Biochemist: A phenylalanine on a target loop sits among several of the binder's hydrophobic side chains. The target is a DddA-like double-stranded DNA deaminase toxin from Pseudonocardiaceae, and the binder is a 91-residue minibinder.

The target sequence is MGYRAKLDNPWPYGRPLQGWRLGDTGEQGDQELASGTTLTSGQIDPAYTAAVQRARELGLARGGFVPDIARHIEIKQASTMSAGETRSIVIGKDPCGIDPVTNVSCHRFLRYFLPPDATLIVYGPQGEPYRYEGKRTS

The starting binder is SELERISRDLDALIREYDRAGGDRRAYRRVRRKLMRLADRFEAVVREYEVKAAAGEIDEVARGQIESIRRRGSRLINALAFAILEDRARNQ

Predicted structure:
Amino acid sequence: MGYRAKLDNPWPYGRPLQGWRLGDTGEQGDQELASGTTLTSGQIDPAYTAAVQRARELGLARGGFVPDIARHIEIKQASTMSAGETRSIVIGKDPCGIDPVTNVSCHRFLRYFLPPDATLIVYGPQGEPYRYEGKRTS
Amino acid sequence: SELERISRDLDALIREYDRAGGDRRAYRRVRRKLMRLADRFEAVVREYEVKAAAGEIDEVARGQIESIRRRGSRLINALAFAILEDRARNQ
């Protein structure tokens, strides 16, 4: 499935990574996605709150100490998904940790943040899909 | 102050992590210590928040809290790989 995200625009240095949720046919949806802990309004991003809660359940967070990956678009998306849901997104960088040198990565941890039977498909800037599946219950 | 002690203890844990060089046993030790440090930190943050809500703003403490939060979060992030990799290996 092809898509027409804004993949040809380089991210300015110092700005949060951006992305888009895709529709069923791969078209760009109206939901813009951003990395970080807050919305542009300054309010706490509910997706970040969900990611932190999931990290705590996994034993990856304690008190005020939380993994940086909880701020990543793909982790926040996974943490807001429903069991059995399939969702597609495009982001302006490959999922972090595709490079084997990186110790902490969304690529390696994302499946643990997904609810059961959920599937997240992440398209990077070159259009290559990365598929992540939560625990299968059937 | 307790914040100063937590900050020093956290720096020591970061050094312990840096010396571990991939040793899973060492990473588990650092994680255990970090969890206990996180509990101490949460208690101090809670005390600060009660005072701040009553109008008692301690800017030095606020700065220390932010610094500790950043460094502790970076360390737990670095340990996250070892925690999940260890689970995968044991399955």

How do they meet?

Structural biologist: Every structure and effect here is computed by a prediction model, with no binding measurements behind it. That phenylalanine, target Phe65, touches Leu34, Ala38 and Phe41 of binder helix 2 and Ile68 of helix 3. Nearby, binder Asp39 forms a salt bridge with target Arg62. Helix 3 continues across target Pro67, Leu60, Phe109 and Tyr112. All mutations are in the binder, and each mutant is compared with the template, the best design so far.

Biochemist: What does F81A in helix 3 do?

Structural biologist: Predicted affinity is about the same, so the template stays. Phe81 lies against target Arg108 and Phe109, while alanine keeps only Phe109. The ring apparently adds little in this setting.

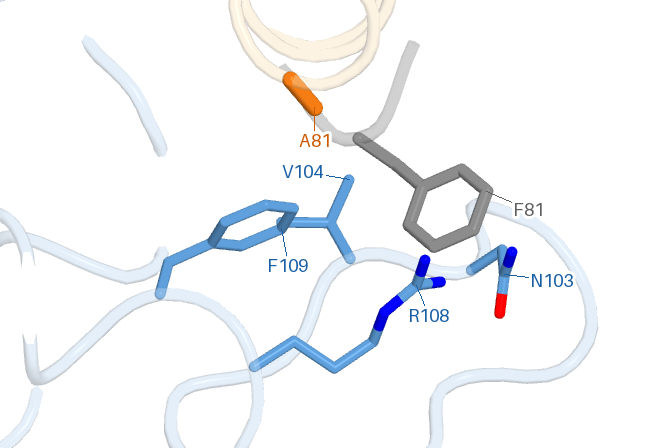
F81A near target Arg108 and Phe109, with the old side chain gray, the new one orange and target residues blue. In every panel, a dashed line is a polar contact in that particular model; the text follows the consensus of the predictions, so the two can differ.

Biochemist: And I76W, in the same helix?

Structural biologist: It scores below the template. Ile76 touches target Leu60, Ala61 and Pro67. Tryptophan trades Pro67 for Arg62 and Phe65 and hydrogen-bonds to the backbone of Gly59 and Leu60. However, binder Ile68 loses target Phe65 and binder Ile83 loses Leu60, suggesting that the bulky ring displaces its neighbours.

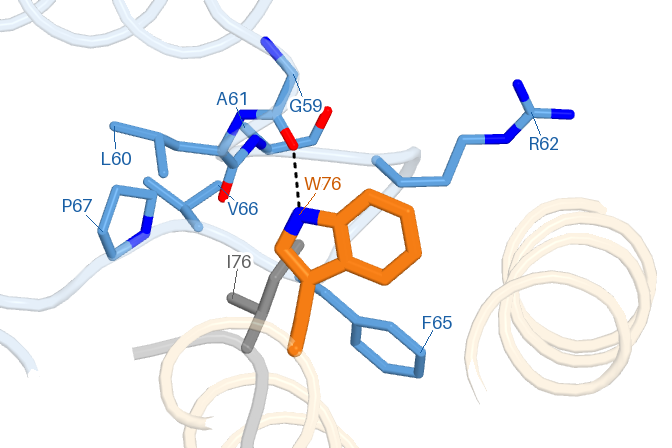
I76W with target Gly59 to Arg62, Phe65 and Pro67.

Biochemist: What about L34M, I68F and F81S together?

Structural biologist: That is a predicted loss. Positions 34 and 68 still touch target Phe65, and Ser81 keeps Phe109 but not Arg108. Binder Ser73 also loses its hydrogen bond to the target's Val66 backbone. Reshaping the cluster around Phe65 may disturb the loop's fit, but no mutation is isolated.

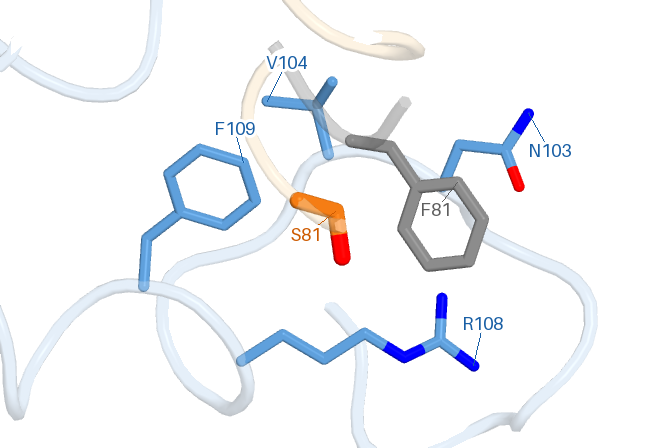
F81S with target Val104, Arg108 and Phe109.

Biochemist: How does A38V in helix 2 fare with E85L in helix 3?

Structural biologist: Predicted affinity is far lower, and the binder cannot be placed reliably. Ala38 nestles against target Arg62 and Phe65, whereas Glu85 has no consistent partner. Crowding by the branched valine is plausible, though unproven.

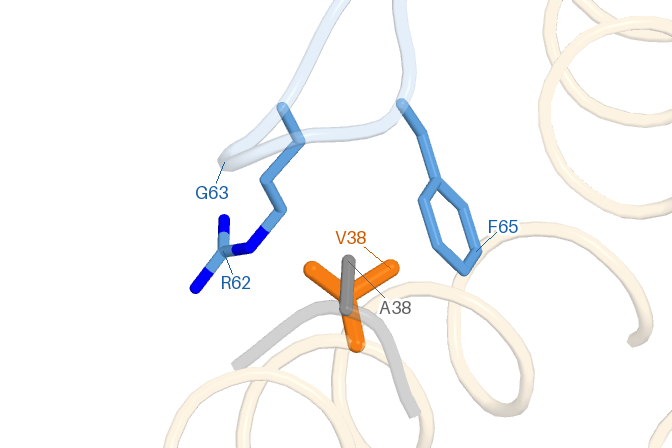
A38V with target Arg62, Gly63 and Phe65.

Biochemist: And A38M with A78R and F81I?

Structural biologist: This mutant scores far below the template, with no dependable bound arrangement. Methionine may overfill the space beside target Phe65, or arginine may fit poorly where Ala78 grazes target Val104. Their effects cannot be separated from that of F81I.

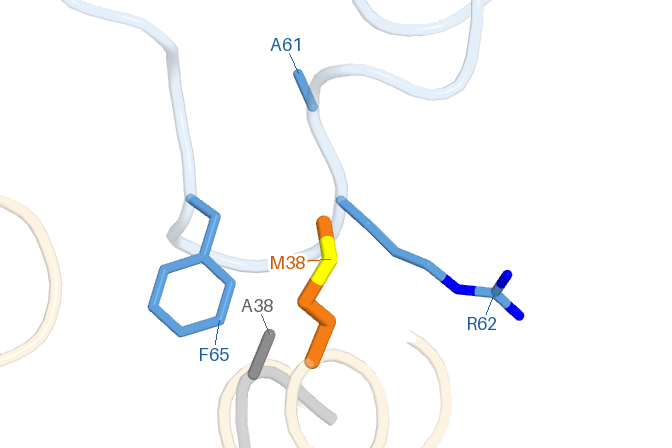
A38M with target Ala61, Arg62 and Phe65.

Biochemist: What happens with I68V?

Structural biologist: It scores level with the template and is not kept. Valine, one carbon shorter, still reaches target Phe65. Binder Ser73 gains a hydrogen bond to the target's Gly64 backbone and Glu85 a salt bridge to target Arg108, without evident benefit.

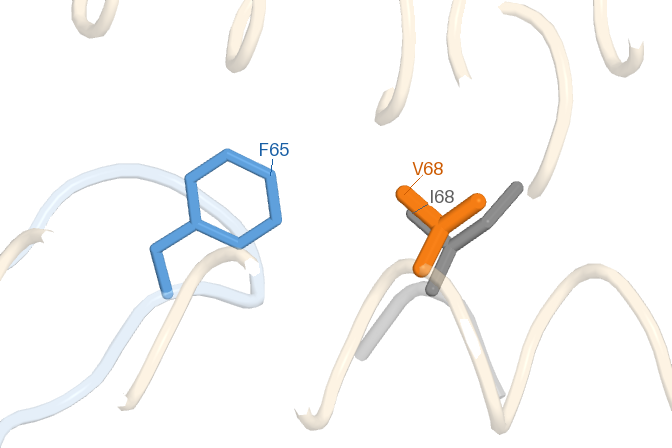
I68V beside target Phe65.

Biochemist: What about S7D, E42W and G72L, one in each helix?

Structural biologist: They bring a large predicted loss and leave the docking uncertain. Ser7 has no stable target contact, while Glu42 skims target Gly63 and Gly72 skims Phe65. Large side chains at those two close approaches may obstruct the loop.

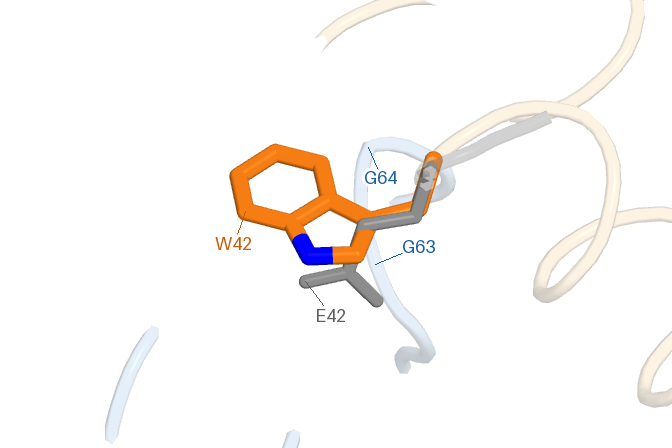
E42W laid onto the template's pose, near target Gly63 and Gly64.

Biochemist: And F81L?

Structural biologist: Predicted affinity is essentially unchanged, and the template stands. Leucine covers target Arg108 and Phe109 as phenylalanine does, so an aliphatic group seems an adequate substitute.

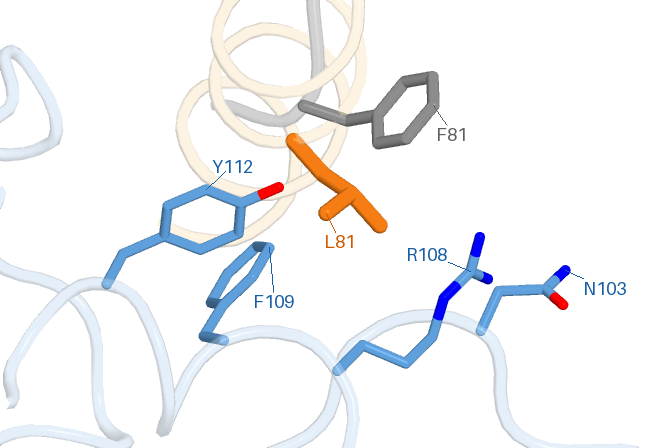
F81L near target Arg108 and Phe109, with the old binder laid onto the new pose.

Biochemist: And F81Y?

Structural biologist: Predicted affinity is higher, and this becomes the template. Tyrosine keeps target Phe109 and drops Arg108, while binder Ala80 switches from Phe109 to Leu60. The added hydroxyl has no identified partner, so the contacts don't explain the gain.

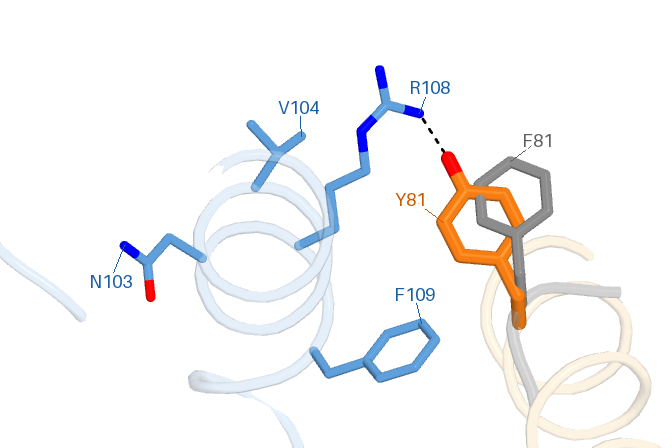
F81Y with target Asn103, Val104, Arg108 and Phe109.

Biochemist: What do I76L, A80G and E88D's longer counterpart, A88E, do along helix 3?

Structural biologist: They are predicted to boost binding, and all three carry forward. The binder shifts. Leu76 retains target Leu60 and Ala61, exchanging Phe65, Val66 and Pro67 for Arg62. Gly80 only brushes target Leu60, which binder Tyr81 now reaches. Glu88 forms a salt bridge with target Arg111 and rests on Tyr112, both of which alanine hardly meets. The charge pair or the room freed at position 80 could help, but the credit belongs to the set.

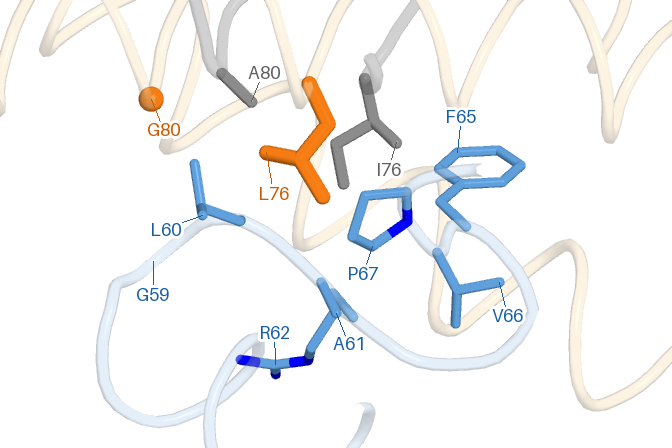
I76L and A80G with target Gly59 to Arg62 and Phe65 to Pro67.

Biochemist: How about Y81E, L84P and E88D?

Structural biologist: Predicted affinity is much lower, and the binder moves. Tyr81's hydrophobic contacts with target Leu60, Ile69, Val104 and Phe109 give way to glutamate touching Asn103 and pairing with Arg108. Positions 84 and 88 disengage, releasing target Leu58, Arg111 and Tyr112. Proline, lacking a backbone amide hydrogen, probably also distorts helix 3.

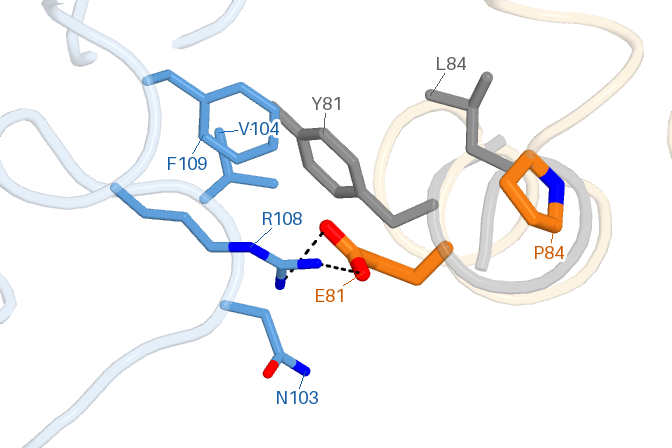
Y81E and L84P near target Asn103, Arg108 and Phe109, with the old binder laid onto the new pose.

Biochemist: And M35L, A38Y and E85L?

Structural biologist: The combination scores far below the template. Leu35 keeps target Arg62 but loses Gly59. Tyr38 adds contacts with target Gly63 and the Gly64 backbone, yet binder Ile68 comes off Phe65. Leu85 cannot make glutamate's salt bridge to target Arg108. Both crowding and the missing charge may contribute.

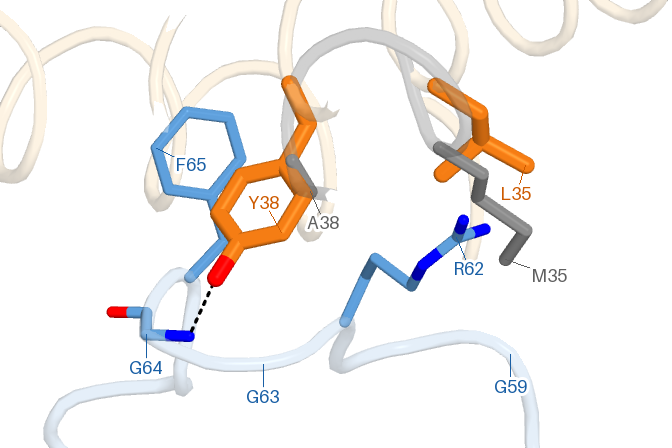
A38Y and M35L with target Gly59 and Arg62 to Phe65.

Biochemist: What does Y81R do alone?

Structural biologist: It is predicted to diminish binding. Arginine holds target Phe109 but gives up Leu60, Ile69 and Val104. That greasy patch presumably suits a ring better than a flexible, charged chain.

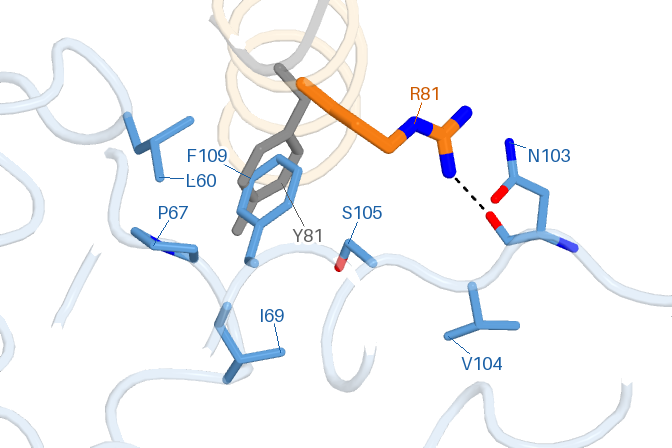
Y81R with target Leu60, Ile69, Val104 and Phe109.

Biochemist: What about L34K, D39S and E85F?

Structural biologist: The predicted loss is large, with no trustworthy placement. Lysine puts a charge where Leu34 meets target Phe65, and the other mutations remove the acids paired with target Arg62 and Arg108. Any of these could be responsible.

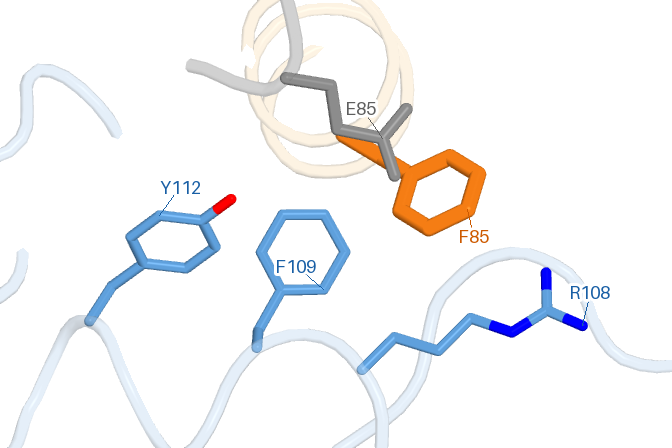
E85F with target Arg108, Phe109 and Tyr112.

Biochemist: And L34V with N77F?

Structural biologist: This pair scores above the template and replaces it. Val34 preserves the contact with target Phe65. In helix 3, Asn77 touches just target Pro67, whereas phenylalanine also reaches Leu60, Ile69, Val104 and Phe109. Filling that hydrophobic patch is the likely reason, though the mutations are not separated. Binder Glu85 also gains a hydrogen bond to target Tyr112.

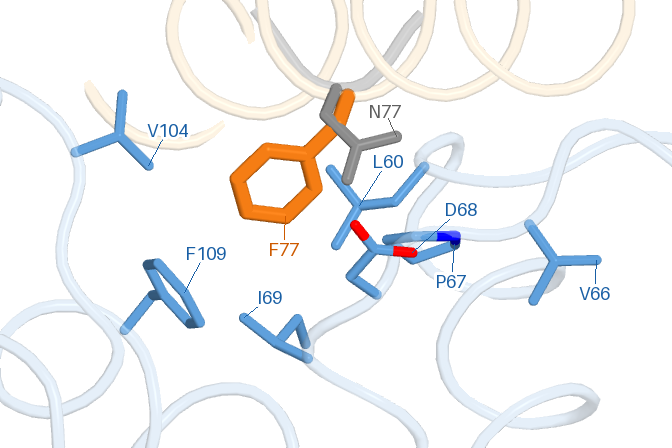
N77F with target Leu60, Pro67, Ile69, Val104 and Phe109.

Biochemist: How do E42D, L76V and F77Q fare?

Structural biologist: Predicted affinity is lower. Asp42 keeps the hydrogen bond to the target's Gly64 backbone, and Val76 swaps target Arg62 for Phe65. Polar Gln77 retains only target Pro67, so leaving the hydrophobic patch is a plausible cost.

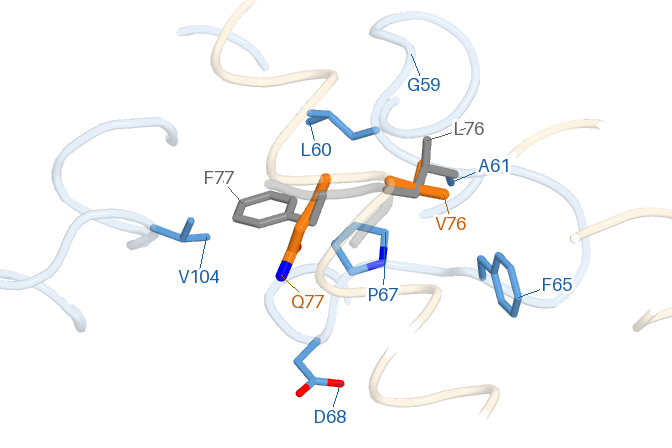
F77Q and L76V with target Leu60, Ala61, Phe65, Pro67 and Val104.

Biochemist: What happens with G80H?

Structural biologist: It gives a large predicted loss. Glycine scarcely touches target Gly59 and Leu60, while histidine presses on both and hydrogen-bonds to the Leu58 backbone. Meanwhile binder Met35 loses target Gly59, and Glu85 its hydrogen bond to Tyr112. I infer that the ring wedges into a space better left open.

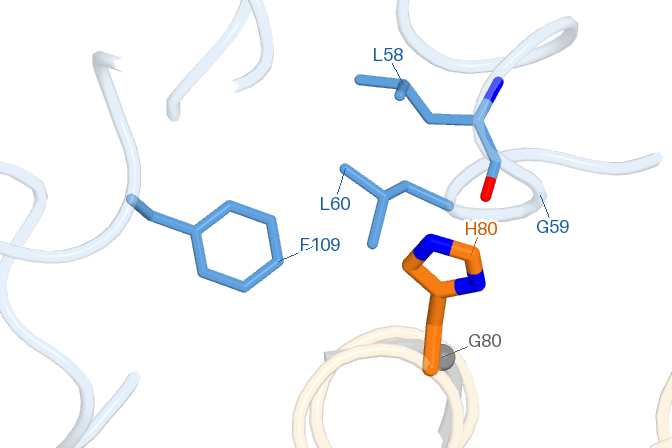
G80H with target Leu58, Gly59, Leu60 and Phe109.

Biochemist: And E42D by itself?

Structural biologist: There is no appreciable predicted change, so Glu42 stays. The shorter acid still bonds to the target's Gly64 backbone and also touches Gly63. This points to L76V, F77Q or both as the source of the triple mutant's loss.

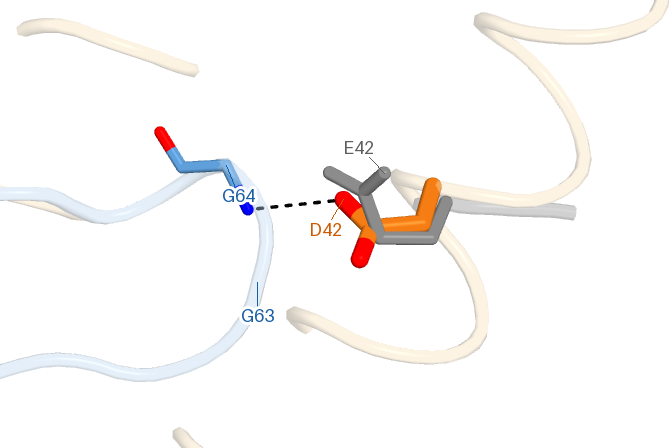
E42D beside target Gly63 and Gly64.

Biochemist: Which design comes out best overall?

Structural biologist: The one carrying L34V, I76L, N77F, A80G, F81Y and A88E. Its predicted affinity is far higher than the starting binder's, and its interface is modelled with confidence.

Its sequence is SELERISRDLDALIREYDRAGGDRRAYRRVRRKVMRLADRFEAVVREYEVKAAAGEIDEVARGQIESIRRRGSRLLFALGYAILEDRERNQ

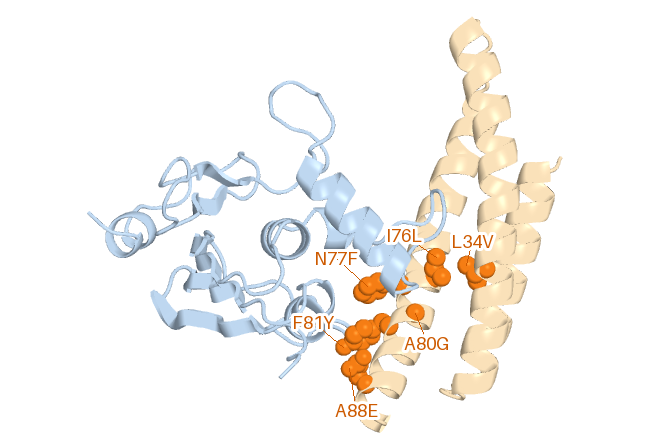
The whole final complex, with the target pale blue, the binder pale orange and side chains that differ from the start as orange spheres.

Biochemist: So what does this target want from a binder?

Structural biologist: The predictions favor two hydrophobic clusters with acids at their edges. Binder Val34, Ala38, Phe41 and Ile68 surround target Phe65. Aromatic rings at binder 77 and 81 cover the patch containing target Val104 and Phe109. Leucine at 76 meets target Leu60 and Ala61, and leucine at 84 meets Leu58 and Tyr112. Binder Asp39 pairs with target Arg62, and Glu85 ends up paired with Arg111, while Glu42 and Ser73 hydrogen-bond to the target loop's backbone.

They also favor small residues where the helices pass close to that loop: glycine at 80 and, judging only from combined mutations, alanine at 38 and glycine at 72. They disfavor tryptophan at 76, histidine at 80 and arginine at 81, and probably a polar residue at 77, proline in helix 3 and removal of the salt-bridging acids. Extra contacts from a bulky side chain can accompany a predicted loss when its neighbours give up theirs.